# Side-chain replacements in a minibinder against a putative gamma-glutamylcyclotransferase

The target is a putative gamma-glutamylcyclotransferase from Rhodospirillales.

Target sequence: MLLFAYGTLLDPDVRSIVLGRPSPDGEGRPALLRGYRRVAVVGEAFPALAEDPAGTVAGRLFPLRNDFERQRVQFFEGYAQTLVESVVECSVAGPVPAFACLGSAGLVLGGEGWDFASWVEAHKPTYLSATAAWMAAWETGLVERALDNWAAHGRGLAQSAAL

Starting minibinder: MKKKSNKTPKEQKKVAKELIEMVEEVKEENGGKDKKAKFRLKRRLFFRIFKDLGEDEASKFLLKVHDSKGKFDLDLAKKFLEDWLKEN

Predicted complex (target, then binder):
């Protein structure tokens, strides 16, 4: 299984906390997702993808070693965006299936692009700490994990919402 | 060491009121029964409270907003934010 990272999961520290293991950049490959544009989200530190038939999103492909890691990524995203299996253009392997966080239900998309370097400078320290606390709460069972079993329901909705 | 917000008390009150509005919106949607919308809201509230009200408040939030069955409860989330406003 492959994950296409285009936002905060491009950061190795955030990605490693979310996956629950070291995930260095060296295990990833450059990749492109067509038909979208990466945009800022009003009031949030993270980006979303807006549909744009002429658009292309530059990101990276990382391995998901098992379905548990895929579930951790979906919990991290909190259904603000839904993991959908899509075709992504790997720089080495060409077109491959990968999970991408698509959809924007309940988000107000900005007109401007989202910039990773600006996020690292302005938002990463707090976002990283919040991510660590969020993933630790999932691991301790202090929060409902009903969404861990949603994959069958969520995949249907996310595929339909891939507008 | 727990992180504290960099916002002023006035800015924090504005954030808390905005978060209450988000809770009300989800309560009105499908009678507050959309599990995906509720989980999405819980995550957004947690990250916003952590950032803008502080790490201690975010930890308290998670402890206080689940019902006796461990389910995220929209009325408890609203009460948490209203109680915070009364204390601050």
């Amino acid at each position: 299984m492959l994950l296409f990272a285009y936002g905060t999961l491009l950061d190795p520290d955030v990605r490693s906390i979310v996956l629950g293991r070291p995930s260095p950049d060296g295990e990833g490959r450059p990749a492109l997702l067509r038909g979208y544009r990466r945009v800022a989200v009003v009031g949030e530190a993270f980006p979303a993808l807006a549909e744009d038939p002429a658009g292309t999103v530059a990101g990276r492909l990382f391995p998901l070693r098992n379905d548990f890691e895929r579930q951790r990524v979906q919990f991290f995203e909190g259904y603000a965006q839904t993991l959908v299996e899509s075709v992504v253009e790997c720089s080495v392997a060409g077109p491959v299936p990968a999970f991408a966080c698509l959809g924007s239900a309940g988000l107000v998309l900005g007109g401007e692009g989202w910039d990773f370097a600006s996020w690292v400078e302005a938002h990463k320290p707090t976002y990283l700490s919040a991510t660590a606390a969020w993933m630790a709460a999932w691991e301790t069972g202090l929060v409902e994990r009903a969404l861990d079993n949603w994959a069958a329901h969520g995949r249907g909705l996310a595929q339909s919402a891939a507008l | 060491m727990k992180k504290k917000s960099n916002k002023t008390p006035k800015e924090q009150k504005k954030v808390a009121k905005e978060l209450i509005e988000m809770v009300e919106e989800v309560k009105e949607e499908n009678g507050g029964k959309d599990k995906k919308a509720k989980f999405r809201l819980k995550r957004r509230l947690f990250f916003r409270i952590f950032k803008d009200l502080g790490e201690d408040e975010a930890s308290k939030f998670l402890l206080k907003v689940h019902d006796s069955k461990g389910k995220f409860d929209l009325d408890l989330a609203k009460k948490f934010l209203e109680d915070w406003l009364k204390e601050n």

All structures and binding effects here are computed predictions that only experiments could confirm.

Design 1. The binder receives Phe50Leu and Lys71Asp. Phe50, on its second helix, rests against target Thr126, Ser129 and Ala130, while Lys71, in a loop, only grazes target Glu144. By the model, this design is far less likely to bind than the starting sequence, which remains the current lead. No reliable bound structure emerges. Leucine may cover the helical patch poorly, or aspartate may be repelled by Glu144; the pair cannot separate these explanations.

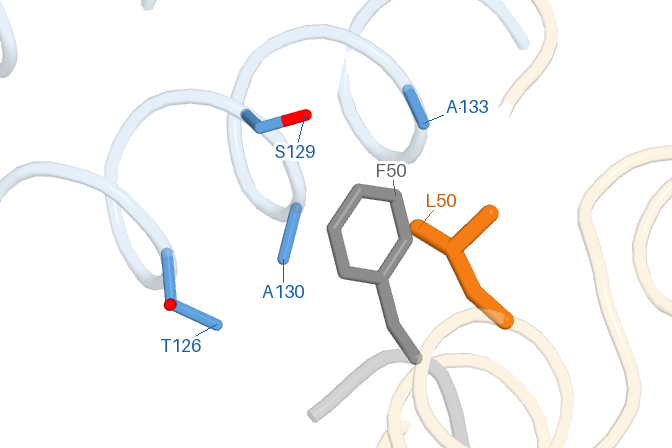
Phe50Leu near target Thr126, Ser129 and Ala130, with the old side chain in gray, the new one in orange and target residues in blue. Dashes in these pictures mark polar contacts in a single prediction; the text follows the consensus of the predictions, so the two can differ.

Design 2. Lys3Ile alters the binder's N-terminal loop, where the lysine lies against target Ser129. Predicted binding is about the same, and the replacement is not kept. Isoleucine touches target Thr126 instead, suggesting that this position needs neither its charge nor that particular partner.

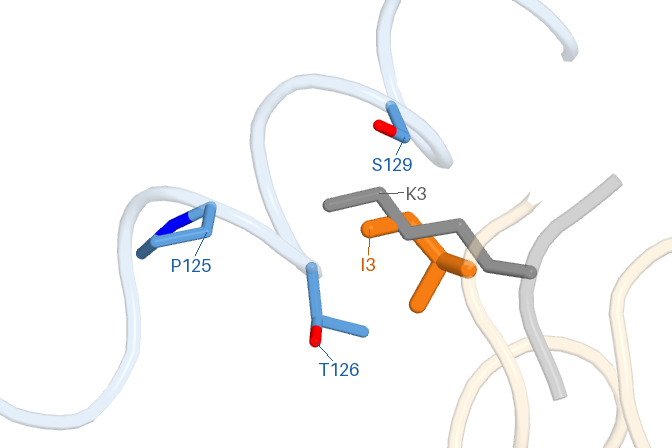
Lys3Ile beside target Pro125, Thr126 and Ser129.

Design 3. Phe39Arg and Phe50Met replace two rings on the binder's second helix. Phe39 sits among target Phe75, Gly78, Tyr79, Trp134 and Leu147, and Phe50 covers Thr126, Ser129 and Ala130. The pair is predicted to bind much more weakly and is dropped. The model cannot place this binder with confidence. Arginine brings a charge into largely nonpolar surroundings and methionine trades a rigid face for a flexible chain, so either could be responsible.

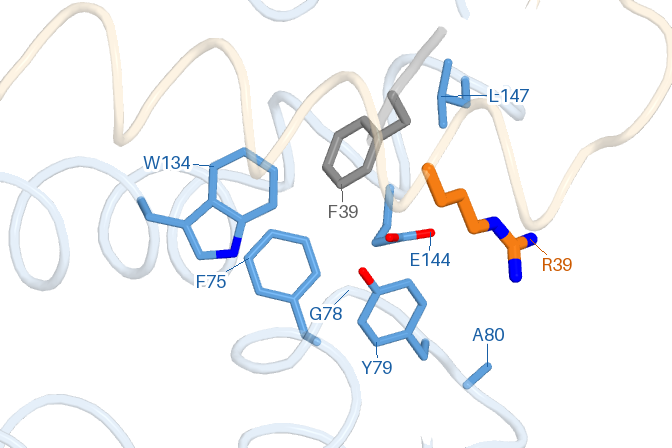
Phe39Arg among target Phe75, Gly78, Tyr79, Trp134 and Leu147.

Design 4. The replacements are Arg40Ala and Trp84Tyr. Binder Arg40 lies against target Tyr79, Ala80 and Ala105 and hydrogen-bonds to the Ala105 backbone; Trp84, on the fourth helix, has no lasting target contact. Tighter binding is predicted, and this becomes the current lead. Ala40 touches Ala80, and its backbone hydrogen-bonds to that of target Gly78. Binder Lys35 also gains a salt bridge with target Asp148, and binder Arg44 meets target Leu107. A small side chain may let the helix settle against the target's loop, although Tyr84, still away from the target, could contribute through the binder's fold.

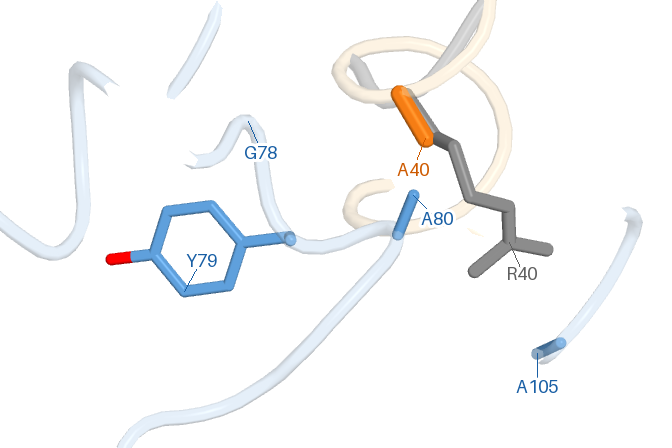
Arg40Ala with target Gly78, Tyr79, Ala80 and Ala105.

Design 5. Lys36Arg is paired with Phe39Leu. Binder Lys36 leans on target Tyr79, and Phe39 now contacts target Phe75, Gly78, Tyr79, Trp134, Val143 and Leu147. The design is about as likely to bind as the current lead, by the model, and is set aside. Arg36 keeps Tyr79, but Leu39 reaches only Tyr79 and Glu144. Binder Lys35 and Lys71 lose salt bridges to target Asp148, and binder Arg44 leaves Leu107. The contacts do not explain why these losses cost so little, but leucine is tolerated here, at least alongside Arg36.

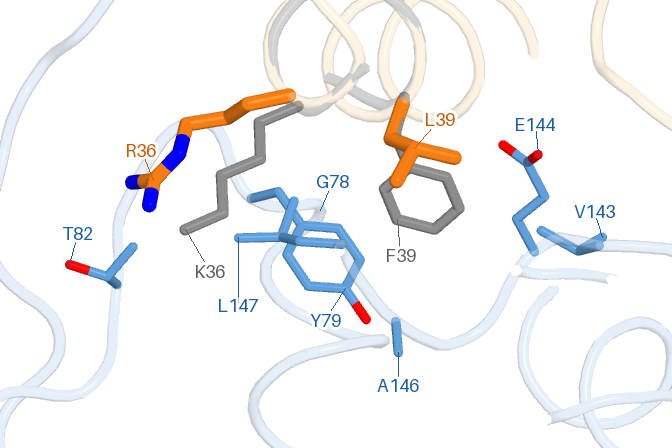
Phe39Leu and Lys36Arg near target Gly78, Tyr79, Glu144 and Leu147.

Design 6. Lys35Pro replaces the second-helix lysine that forms a salt bridge with target Asp148. Predicted binding hardly moves, so the current lead stands. Proline merely brushes target Leu147. The salt bridge appears dispensable, perhaps because water competes well for charges at the rim of an interface.

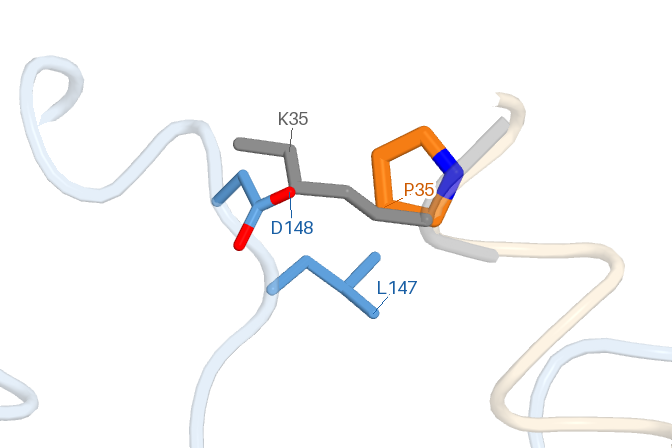
Lys35Pro beside target Leu147 and Asp148.

Design 7. Phe47Lys and Phe50Gln change neighboring turns of the binder's second helix. Phe47 fits against target Tyr127, Ala130, Thr131 and Trp134, next to Phe50 on Thr126, Ser129 and Ala130. Binding becomes far less likely, by the model, and neither replacement is kept. There is no dependable bound arrangement to inspect. Flexible polar chains probably cannot stand in for a continuous aromatic surface, though each position's share of the loss is unknown.

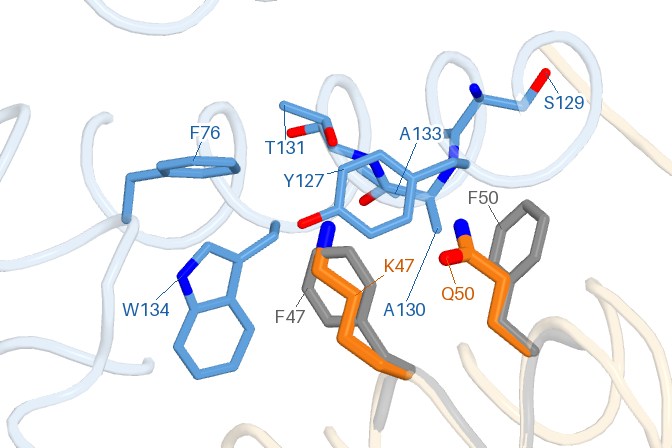
Phe47Lys and Phe50Gln, overlaid on the earlier design's pose, with target Tyr127, Ser129, Ala130, Thr131 and Trp134.

Design 8. Lys35Arg accompanies Phe50Leu, altering the binder's salt-bridge partner for target Asp148 and its ring over target Thr126, Ser129 and Ala130. The model predicts much weaker binding, leaving the current lead in place. Again no convincing complex forms. Arginine preserves the charge at a position that tolerated even proline, and Leu50 was also present in design 1. Suspicion therefore falls on the leucine, although it has not been tried alone.

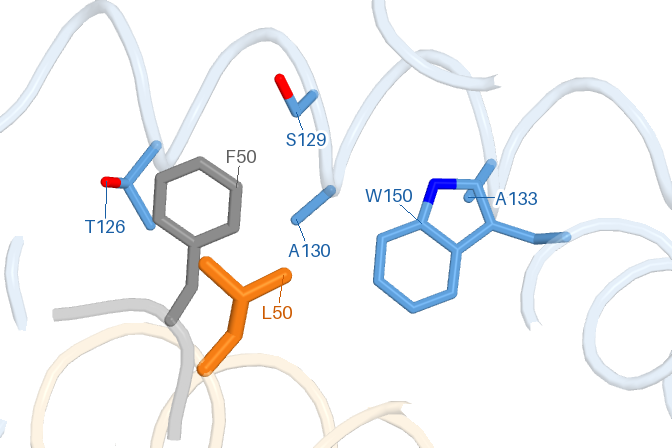
Phe50Leu with target Thr126, Ser129, Ala130 and Ala133.

Design 9. The binder takes Ala40Ser and Phe72Glu. Ala40 touches target Ala80 and makes the backbone hydrogen bond to Gly78, while Phe72, in a loop, barely reaches target Ala146. The prediction is essentially unchanged, and the pair is not adopted. Ser40 keeps Ala80 without the hydrogen bond, and Glu72 has no steady partner. Binder Lys35, Lys42 and Arg44 lose their contacts with target Asp148, Trp134 and Leu107, respectively. Small size at position 40 may thus matter more than the particular contacts gained in design 4.

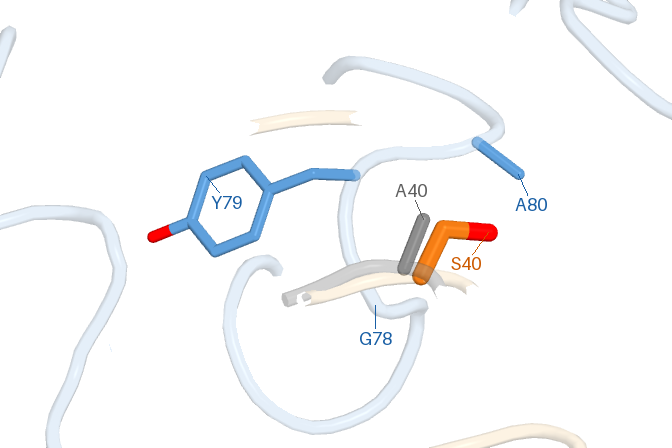
Ala40Ser beside target Gly78, Tyr79 and Ala80.

Design 10. Phe50Tyr, on its own, adds a hydroxyl to the binder ring lying on target Thr126, Ser129 and Ala130. This design is predicted to bind more weakly, so phenylalanine stays. Tyrosine touches the same residues, and the contacts alone do not account for the drop. One possibility is that the hydroxyl gives up some water without finding a hydrogen-bond partner.

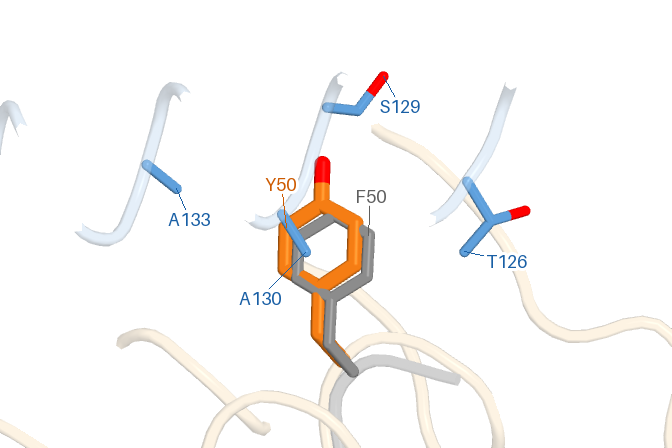
Phe50Tyr against target Thr126, Ser129 and Ala130.

Design 11. Lys51Arg changes a second-helix residue that rests on target Thr126. By the model the binder is now more likely to bind, and it takes over as the current lead. Arg51 retains Thr126 and adds a hydrogen bond to the backbone of target Gly43. Binder Arg48 also meets target Glu44, while binder Lys71 loses its salt bridge to Asp148. Since the charge is unchanged, the gain plausibly comes from arginine's longer reach and its broad, hydrogen-donating guanidinium group.

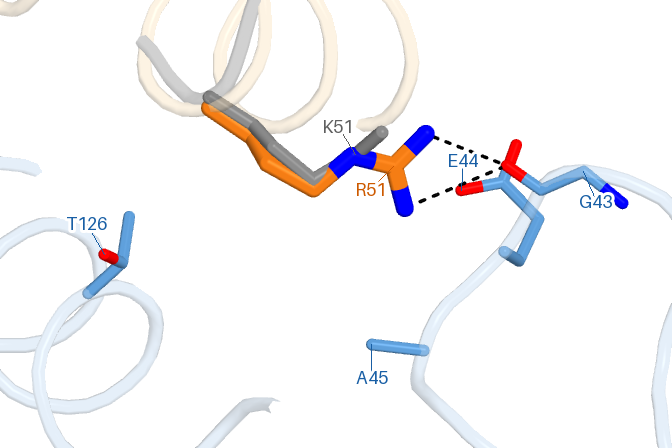
Lys51Arg with target Gly43, Glu44 and Thr126.

Design 12. Arg43Lys is combined with Phe50His. Binder Arg43 hydrogen-bonds to target Tyr127 and the Phe76 backbone while lying against Gly78 and Trp134; Phe50 covers Thr126, Ser129 and Ala130. Predicted binding weakens, and the current lead is retained. Lys43 keeps Phe76 and Trp134 but loses Tyr127 and Gly78. His50 hydrogen-bonds to Ser129 and still touches Ala130 but leaves Thr126, and binder Lys3 loses Ser129. Lysine may be unable to bridge both hydrogen-bond partners, and histidine offers a smaller, more polar ring; either could explain the decline.

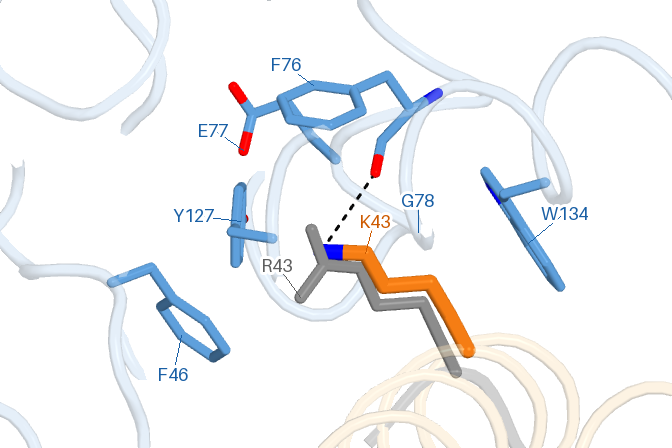
Arg43Lys among target Phe76, Gly78, Tyr127 and Trp134.

Design 13. The replacements are Phe39Ile and Arg43Gln. In the current lead, Phe39 contacts target Phe75, Gly78, Tyr79 and Trp134, and Arg43 links the target's Phe76 backbone to Tyr127. A large fall in predicted binding follows, and both are discarded. Ile39 touches only Tyr79. Gln43 keeps the Phe76 bond and lies against Tyr79 and Trp134, but misses Tyr127. Binder Ala40 gains Tyr79 as Lys36 loses it. Because Leu39 was tolerated, the lost arginine is a reasonable suspect, though isoleucine's branching near the backbone may also fit badly.

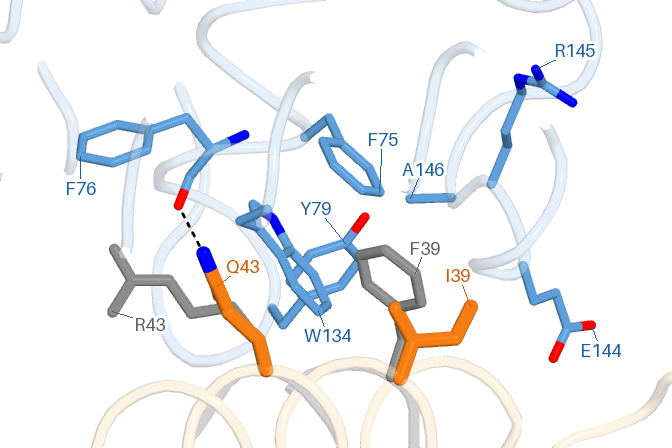
Arg43Gln and Phe39Ile near target Phe75, Phe76, Tyr79 and Trp134.

Design 14. Arg51Tyr puts a ring where the binder's arginine touches target Thr126 and hydrogen-bonds to the Gly43 backbone. The result is less likely to bind, by the model, and Arg51 stays. Tyrosine lies against Thr126 and Tyr127 but makes no bond to Gly43. As with lysine, that bond is missing from the less favored design, which supports its value, although tyrosine also removes a positive charge.

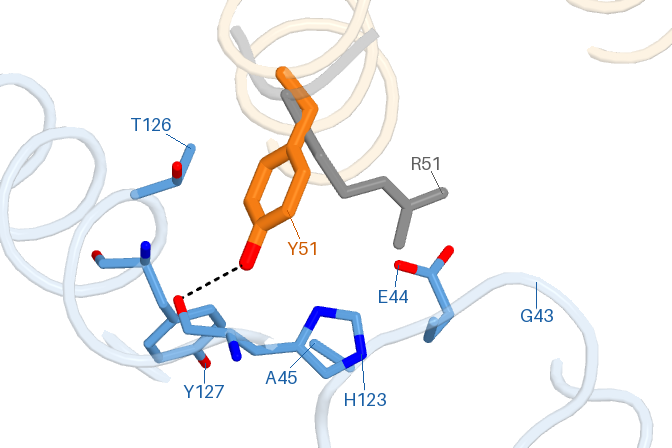
Arg51Tyr with target Gly43, Thr126 and Tyr127.

Design 15. Val15Ser comes with Lys42Gln. Val15, on the binder's first helix, has no persistent target contact, and Lys42, on the second, lies against target Trp134. The pair is predicted to bind more tightly and becomes the current lead. Gln42 keeps Trp134 and adds target Val143, while binder Leu63 gains target Leu142. A neutral amide may suit this nonpolar neighborhood better than a charge. Ser15 stays off the interface, but an indirect contribution cannot be excluded.

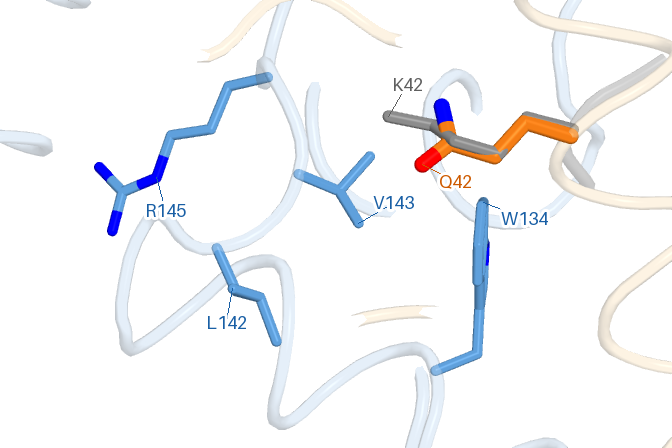
Lys42Gln beside target Trp134, Leu142 and Val143.

Design 16. Phe46Gln replaces the binder ring that spans target Ala130, Ala133 and Trp134. The model makes this design much less likely to bind, and it is not carried forward. Gln46 holds only Trp134, and binder Leu62 shifts from target Val143 to Ala137. The small alanines probably leave a shallow nonpolar surface that a broad ring covers well and a slim, polar side chain does not.

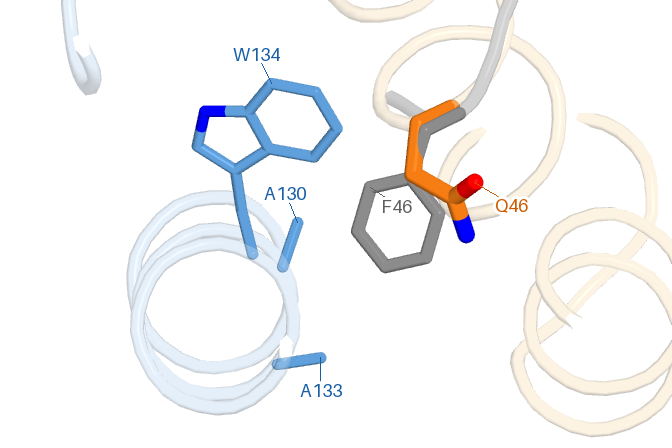
Phe46Gln against target Ala130, Ala133 and Trp134.

Design 17. Arg43Pro and Phe50Met alter the binder's hydrogen-bond link to target Phe76 and Tyr127 and its ring on Thr126, Ser129 and Ala130. Far weaker binding is predicted, and the current lead holds. Pro43 touches only Trp134, and Met50 only Ala130. Binder Phe39 moves from target Gly78, Trp134 and Val143 to Glu144, Arg145 and Ala146. Proline cannot make arginine's hydrogen bonds and may distort the helix, which would fit that shift, but methionine's reduced coverage may share the blame.

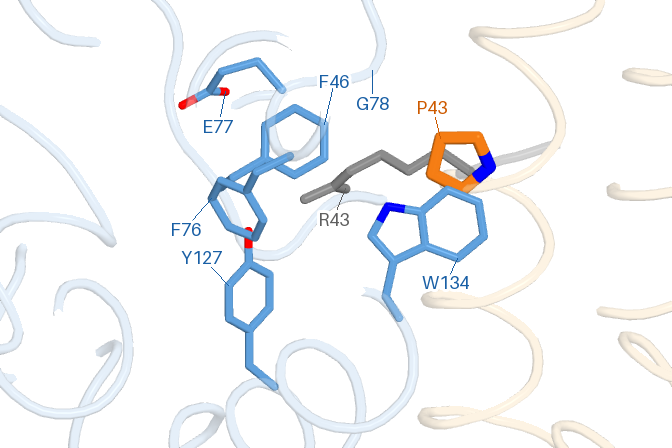
Arg43Pro among target Phe76, Gly78, Tyr127 and Trp134.

The best design overall is design 15, which carries Val15Ser, Arg40Ala, Lys42Gln, Lys51Arg and Trp84Tyr. It is predicted to bind far more tightly than the starting sequence, with a confidently modelled interface.

Final sequence: MKKKSNKTPKEQKKSAKELIEMVEEVKEENGGKDKKAKFALQRRLFFRIFRDLGEDEASKFLLKVHDSKGKFDLDLAKKFLEDYLKEN

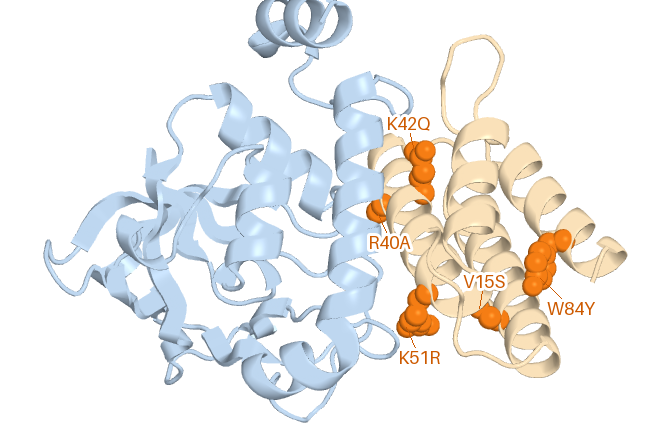
The final complex, with the target in pale blue, the binder in pale orange and side chains that differ from the start as orange spheres.

The predictions favor a binder whose second helix lays an aromatic face along the target helix running from Thr126 to Trp134. Phenylalanine is preferred at binder positions 46 and 50, where single replacements by glutamine and tyrosine, respectively, lower predicted binding. Phe47 belongs to the same face, though it was changed only together with Phe50. Position 39, near target Phe75 and Tyr79, appears to want a nonpolar side chain, with phenylalanine or leucine serving.

Around that face, the model favors arginine at binder position 51, reaching the target's Gly43 backbone, and, on evidence from paired replacements, at 43, bridging target Phe76 and Tyr127. Paired evidence also points to a small residue at 40 and a neutral glutamine at 42. Binder Arg44 and Arg48 form salt bridges with target Glu44, and Leu62 and Leu63 cover the target's Leu142–Val143 loop, but these positions are untested. Binder positions 3 and 35 look permissive. The changes to avoid, by these predictions, are polar or smaller side chains at 46, 47 and 50, proline within the helix's binding face, and replacements that give up the hydrogen bonds of Arg43 and Arg51.